# Shaping an antibody Fv against a CsbD family protein

The target is a CsbD family protein from Saccharibacillus, possibly a single domain of it: METKVIKGRWNQTQHEAKKQWSKLTEADLAYIDGEKDRLIEKVRERYGHDAEAAELEYKSWASALTTGGNR

The starting antibody Fv is: VH: QVQLVQSGAEVKKPGASVKVSCKGSGYTFDDSYMHWVRQAPGQRLEWIGEIDPEYGETKYNQKFKGRVTLTVDISASTAYMELSSLRSEDTAVYYCARVRGYPWLYSDVIWGQGTLVTVSS VL: DVVMTQSPLSLPVTPGEPASISCRSSQSLLNSFGLNYLNWYLQKPGQSPQLLIYGAPVRASGVPDRFSGSGSGTDFTLKISRVEAEDVGVYYCMQVLQLPPTFGQGTKVEIK

Structure prediction before any mutation:
Amino acid sequence: METKVIKGRWNQTQHEAKKQWSKLTEADLAYIDGEKDRLIEKVRERYGHDAEAAELEYKSWASALTTGGNR
Amino acid sequence: QVQLVQSGAEVKKPGASVKVSCKGSGYTFDDSYMHWVRQAPGQRLEWIGEIDPEYGETKYNQKFKGRVTLTVDISASTAYMELSSLRSEDTAVYYCARVRGYPWLYSDVIWGQGTLVTVSS
Amino acid sequence: DVVMTQSPLSLPVTPGEPASISCRSSQSLLNSFGLNYLNWYLQKPGQSPQLLIYGAPVRASGVPDRFSGSGSGTDFTLKISRVEAEDVGVYYCMQVLQLPPTFGQGTKVEIK
């Protein structure tokens, strides 16, 4: 459910992803194309995170987007 | 290298205002939230508020509502925290912290060195 | 505000001994995605706080594996398997689920 929302809105959400993970390149964002597994793959690559850390950060970010970004 | 460098220590009298600066370098300043946290001597850390430099949006701890103003100067890569109507209990070290992403559930957190503000008569 | 309560507040240790710090929140820190919004910081003498653990168990980059976090909901624990001299300082838990984010009282770890 949340994965499909992000995929369908990648144009809007990729800037938030870049803010979240500044080491992601423009080529990374294009490769990710809103796919959760690709985003986690690139976060792990760019930050040296293990799967637990990358999954945590993804879920935290996605949770904020799903709840309407309670700022 | 990412750095936050804060302005120097200040001594103020009760009722005055103080404005602490926090200059960021080594990153794109308007891509990250800036938070402010203080620590009175022997006390716990206390969140003051946050600002999104890109849009100027702020959120404040209700405890400081009406006395604190957070601002940014993007061209100078500098954030400011102004606290007015100072009291002796406002004596603390004031920190800025760059937090990438929202909320604080991420590894990418950088702190300034702290600014001691002393409020005494 | 979410109240964070740490125990003990003072923890003298002999180098090489384990240490354990408890943190309890007045409200659950578990969100609907199964994440715990609980971080641990160390503030060494004269320094800014540094992140040790985020999301309850996840070590921040560069943090030695002698540090581990555990717990869920309202009860959390930070453990140091073998305390070293460089580990002295004040440890804070911090909830980041609700505004304002709030910290525990701190646990001062000292070499005795």

Binder residues carry H: for the heavy chain or L: for the light chain, and target residues have no prefix. Numbering is sequential along each chain.

The site is mostly helical, spanning H15 to Q20 and Y47 to A64, with loop residues S22, H49, N70 and R71. All structures are computed, and each mutation's effect is inferred from a predicted interface rather than measured.

## Candidate 1: H:Y102R

H:Y102, in CDR-H3, only grazes Q20, A64 and N70. What does arginine here do to binding?

Result: It is predicted to impair binding, so the starting Fv remains the working design. The variant has no reliable pose from which to read a cause.

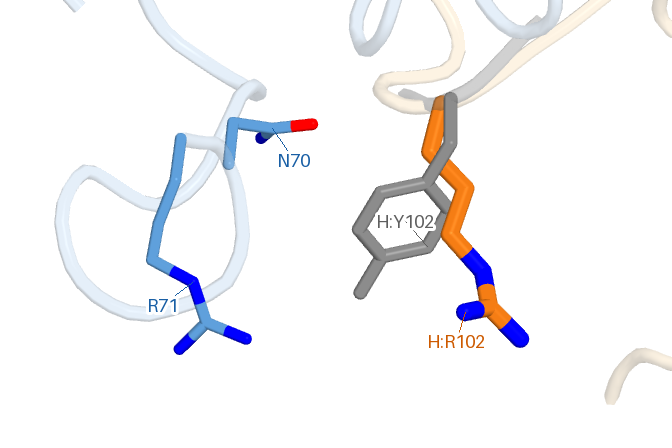
H:Y102R is shown with the old side chain gray, the new one orange, and target residues N70 and R71 blue. These views use one predicted model apiece and draw its polar contacts as dashes; only those that persist from model to model count as bonds in the text.

## Candidate 2: L:F33N

L:F33, in CDR-L1, rests against E2, S63 and T66. Where does the asparagine variant stand relative to the working design?

Result: Ahead in predicted binding, and the mutation is kept. L:N33 hydrogen-bonds to S63, suggesting that a small polar partner suits this hydroxyl better than a ring. The gain comes even though H:R100 stops packing against K19, and H:Y106 against W61.

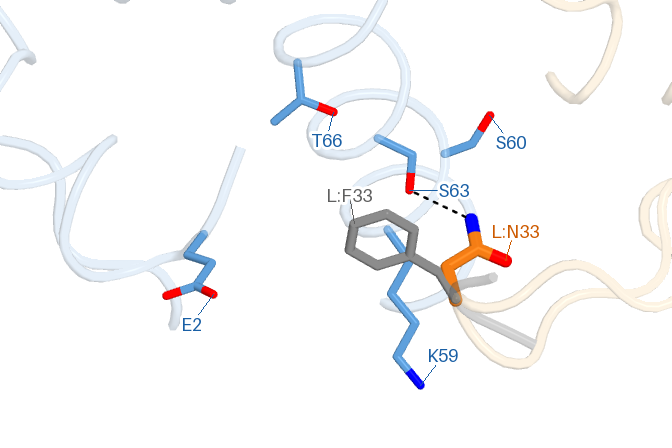
L:F33N is shown with E2, K59, S60, S63 and T66.

## Candidate 3: H:S107A+L:G55T

H:S107, in CDR-H3, brushes H49 and E57, while L:G55, in CDR-L2, just reaches L56. Which way does binding move with alanine and threonine in their places?

Result: Sharply downward in the prediction, and the pair is dropped. No dependable pose emerges. Removing a hydroxyl or crowding the glycine's space could be responsible, but the effects cannot be separated.

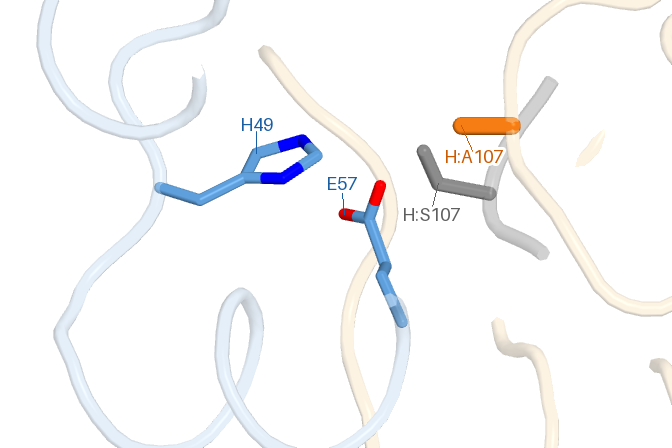
H:S107A is shown with H49 and E57.

## Candidate 4: L:Y54N

The framework residue L:Y54 lies against L56 and E57 and hydrogen-bonds to E57. Is asparagine likely to hurt the interaction?

Result: Yes, the predicted harm is large, and tyrosine stays. The pose is uncertain, but asparagine is probably too short to cover L56 while reaching the E57 carboxylate.

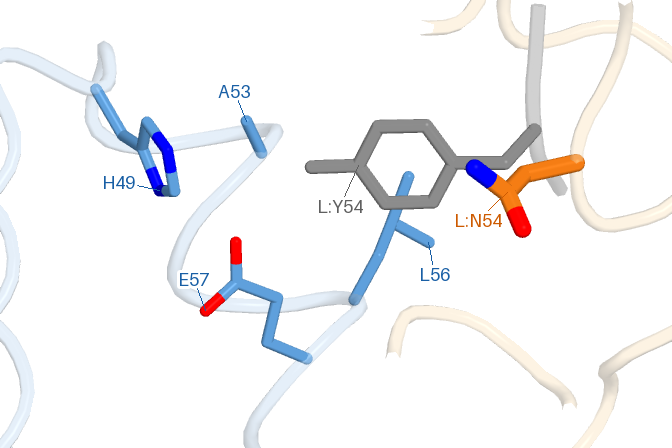
L:Y54N is shown with H49, A53, L56 and E57.

## Candidate 5: H:Y106S+L:N33L

H:Y106, in CDR-H3, packs against Q20, E57 and S60 and hydrogen-bonds to Q20 and the W61 backbone. L:N33 hydrogen-bonds to S63. Are serine and leucine here a gain or a loss?

Result: Seemingly a loss in predicted binding, and the pair is set aside. H:S106 only skims Q20 and E57, and L:L33 skims K59 and S63. Elsewhere, H:R100 gains packing with K19 and S22, and H:Y102 with G69, while L:L35 loses L56. The missing hydrogen bonds may matter, though neither mutation can be blamed alone.

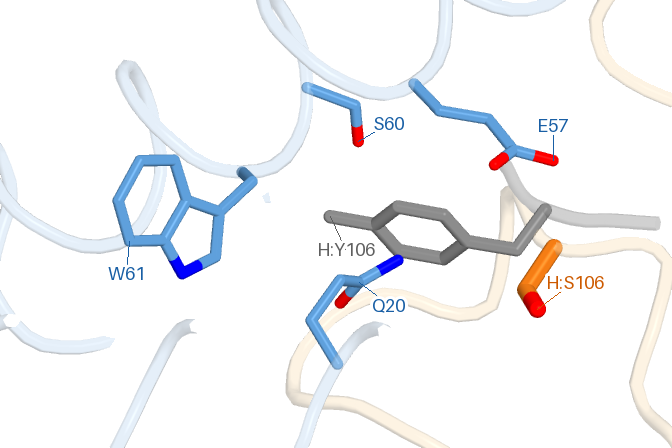
H:Y106S is shown with Q20, E57, S60 and W61.

## Candidate 6: H:S107Y

H:S107 makes only glancing contact with H49 and E57. What would you expect from tyrosine here?

Result: Expect much weaker binding, so serine stays. The complex cannot be placed with confidence; one possibility is that the ring lacks room.

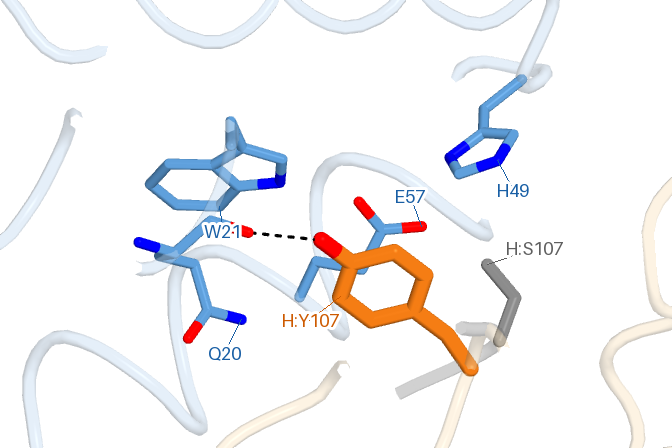
H:S107Y is shown with Q20, W21, H49 and E57.

## Candidate 7: L:Y37R

L:Y37, in CDR-L1, lightly touches S60 and S63. What does arginine do to binding?

Result: It greatly impairs predicted binding and is discarded. There is no trustworthy pose, and the faint original contacts do not explain so large a loss. The ring may help support neighboring loops.

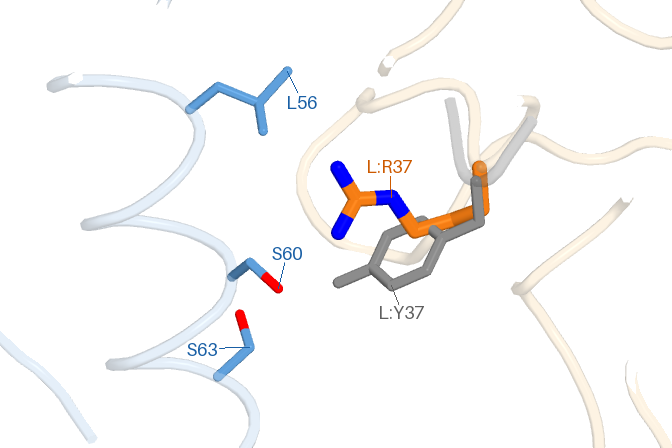
L:Y37R, laid onto the earlier design's pose, is shown with L56, S60 and S63.

## Candidate 8: H:D31I

H:D31, in CDR-H1, sits against K19. Where does the isoleucine variant stand relative to the working design?

Result: Ahead, as modelled, and it joins L:F33N in the working design. H:I31 also packs against K19, so the contacts alone do not explain the gain. A nonpolar side chain may better suit the lysine's hydrocarbon stem.

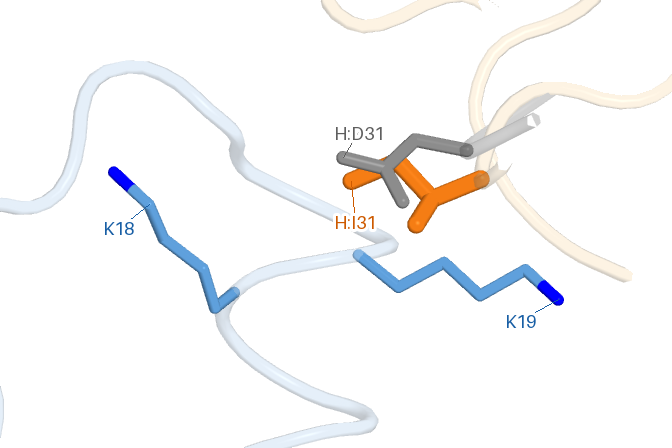
H:D31I is shown with K18 and K19.

## Candidate 9: H:D52W

H:D52, in CDR-H2, forms salt bridges with K19 and R71. Which way does binding move with tryptophan?

Result: Steeply downward in the prediction, so aspartate stays. H:W52 leans on K19, but the salt bridges vanish, as does the hydrogen bond from H:E54 to H15. Packing, including a new contact between H:Y102 and G69, apparently cannot replace the charge pairing.

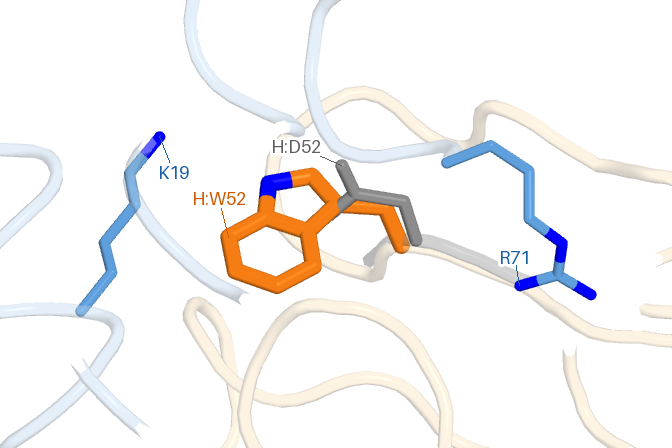
H:D52W is shown with K19 and R71.

## Candidate 10: L:V58T

L:V58, in CDR-L2, nestles against E52, A53 and L56. Is threonine likely to hurt the interaction?

Result: Yes, predicted binding falls, and valine is retained. L:T58 packs against A53 alone. The two side chains are similar in shape, so the likely problem is a hydroxyl replacing a methyl on a largely nonpolar patch.

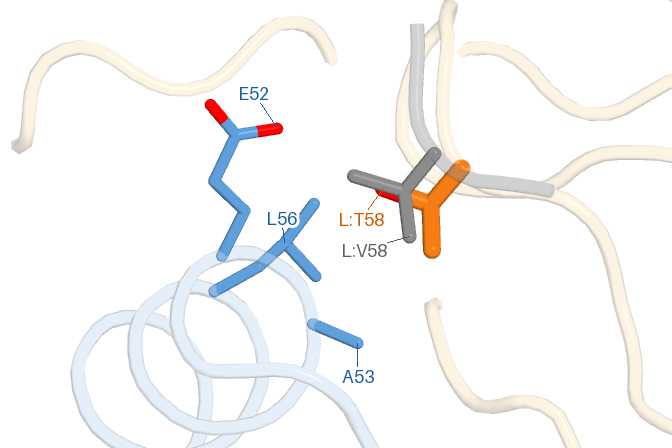
L:V58T is shown with E52, A53 and L56.

## Candidate 11: H:R100Q+H:Y106S

In CDR-H3, H:R100 now hydrogen-bonds to the Q20 backbone and packs against Q20 and W21. H:Y106 hydrogen-bonds to Q20 and rests against Q20 and E57. Are glutamine and serine here a gain or a loss?

Result: Seemingly a gain in computed binding, and both are carried forward. H:Q100 hydrogen-bonds to S22 and the K19 backbone, while H:S106 merely brushes E57. A neutral amide may suit this lysine-rich stretch better than arginine, but neither mutation is tested alone. H:Y106S also appears in the losing candidate 5, so its companions seem to matter.

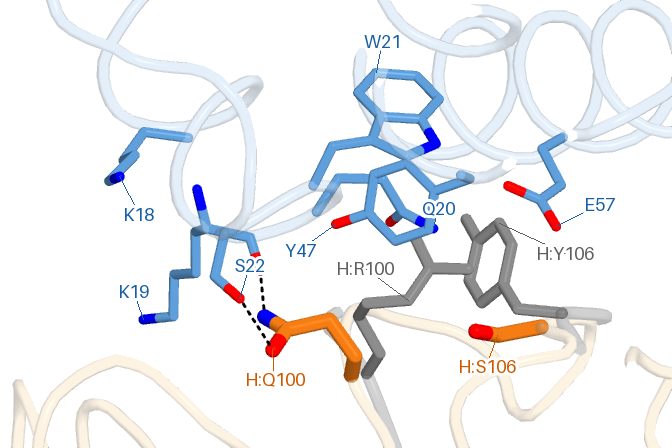
H:R100Q+H:Y106S is shown with K18, K19, Q20, W21, S22, Y47 and E57.

## Candidate 12: L:L35V+L:V58Y

L:L35, in CDR-L1, lies against L56, K59 and S60, and L:V58 against E52, A53 and L56. What would you expect from valine at the first and tyrosine at the second?

Result: Expect roughly unchanged binding; the working design stays as it is. L:V35 keeps L56 and K59, and L:Y58 covers the same patch as before. L:Y37 picks up packing with S60 and L:N33 bonds to the K59 backbone, while H:I31 loses contact with K18. These small shifts may cancel.

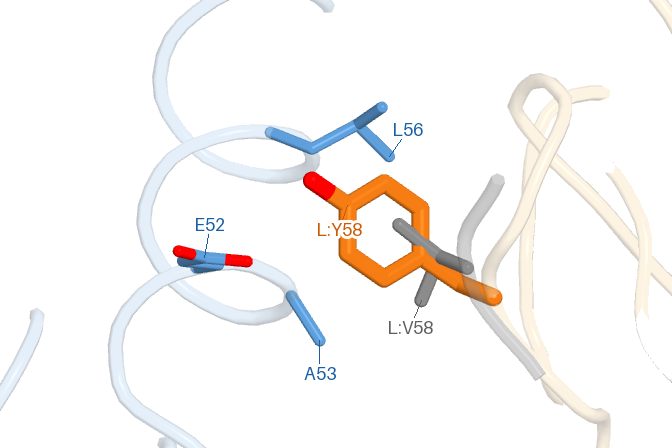
L:V58Y is shown with E52, A53 and L56.

## Candidate 13: H:D52W+H:S107L

H:D52 pairs its charge with K19 and R71, while H:S107 grazes H49 and E57. What do tryptophan and leucine here do to binding?

Result: They severely impair predicted binding, and neither is kept. H:W52 packs against K19, and H:L107 scarcely reaches A53 and E57. H:I31 loses K18 and K19, and H:E54 its bond to H15. Given candidate 9, the lost salt bridges could suffice, leaving leucine's share unknown.

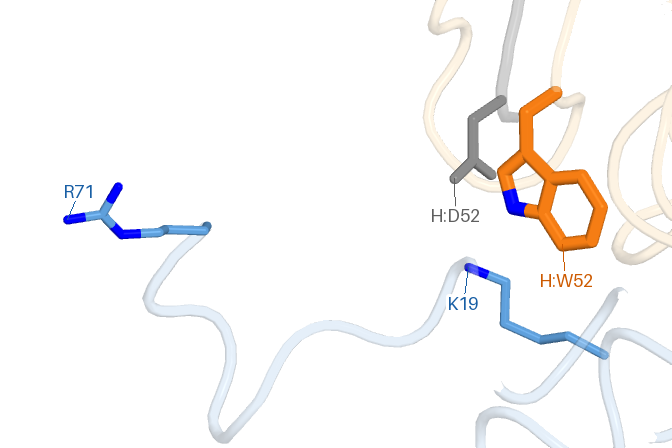
H:D52W is shown with K19 and R71.

## Candidate 14: L:G55W

L:G55 has only a faint contact with L56. Where does the tryptophan variant stand relative to the working design?

Result: Far behind in predicted binding, so glycine stays. L:W55 packs against L56, E57 and S60. New hydrogen bonds join L:N33 to K59 and L:Y37 to S60, and H:Y55 meets R71. However, H:I31 loses K19, and H:Y33 loses its packing and hydrogen bond with R71. The bulky ring may shift the whole Fv at the heavy chain's expense.

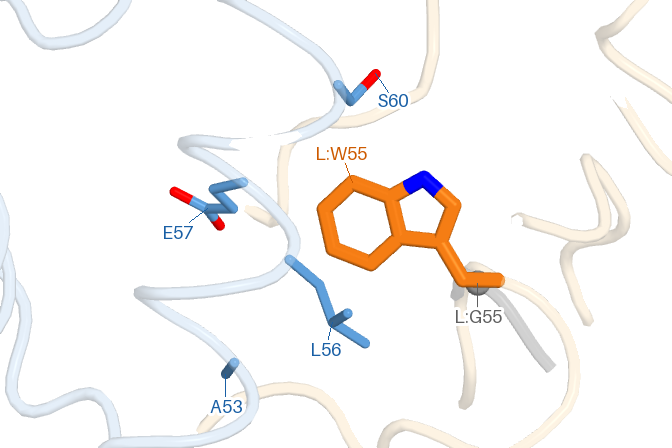
L:G55W is shown with A53, L56, E57 and S60.

## Candidate 15: H:E50I+H:Y55F

In CDR-H2, H:E50 forms a salt bridge with R71, and H:Y55 skims H15, E16 and K19. Which way does binding move with isoleucine and phenylalanine?

Result: Downward, as computed, and the pair is dropped. H:I50 has no stable target contact, and H:F55 only grazes K19. H:I31 also loses K19, and H:Q100 its bond to S22. The missing salt bridge is a plausible cause, though it is not isolated.

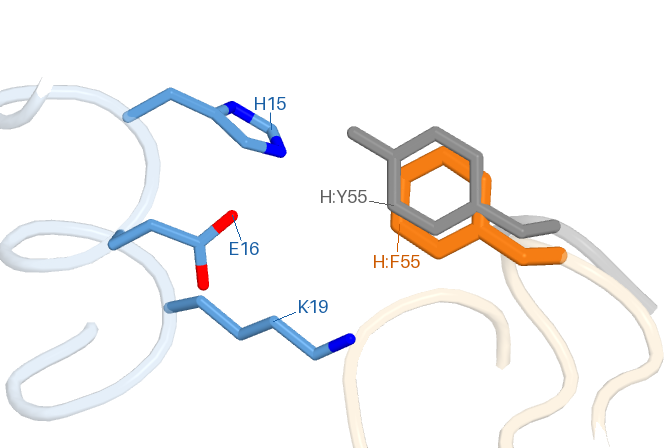
H:Y55F is shown with H15, E16 and K19.

## The resulting design: H:D31I+H:R100Q+H:Y106S+L:F33N

The best design overall is candidate 11: VH: QVQLVQSGAEVKKPGASVKVSCKGSGYTFDISYMHWVRQAPGQRLEWIGEIDPEYGETKYNQKFKGRVTLTVDISASTAYMELSSLRSEDTAVYYCARVQGYPWLSSDVIWGQGTLVTVSS VL: DVVMTQSPLSLPVTPGEPASISCRSSQSLLNSNGLNYLNWYLQKPGQSPQLLIYGAPVRASGVPDRFSGSGSGTDFTLKISRVEAEDVGVYYCMQVLQLPPTFGQGTKVEIK

Its predicted binding is far better than that of the starting Fv, and its interface is modelled with moderate confidence.

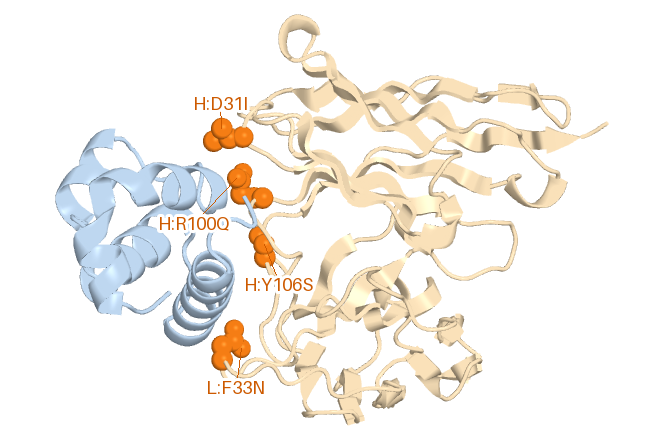
The whole final complex is shown with the target pale blue, the binder pale orange, and side chains that differ from the start as orange spheres.

## What this target wants from a binder

Around K19 and R71, the predictions favor acidic side chains. H:D52 pairs with both and has the clearest support, while H:E50 pairs with R71 and H:E54 with K19. Beside them, nonpolar H:I31 and aromatic H:Y33 supply packing. Neutral H:Q100, favored together with H:S106, bonds to S22 and the K19 backbone.

Along the helix around L56, they favor nonpolar or aromatic packing from H:L105, L:L35, L:Y54 and L:V58. Hydrogen bonds from the L:Y54 hydroxyl to E57 and from the small amide of L:N33 to S63 complete this face.

The predictions argue against trading the acid at H:D52 for bulk, shortening L:Y54, or placing a small polar residue at L:V58. They also disfavor large rings at L:G55 and H:S107, and arginine at H:Y102 or L:Y37. Those positions hardly touch the target, yet light contact does not make them free to change.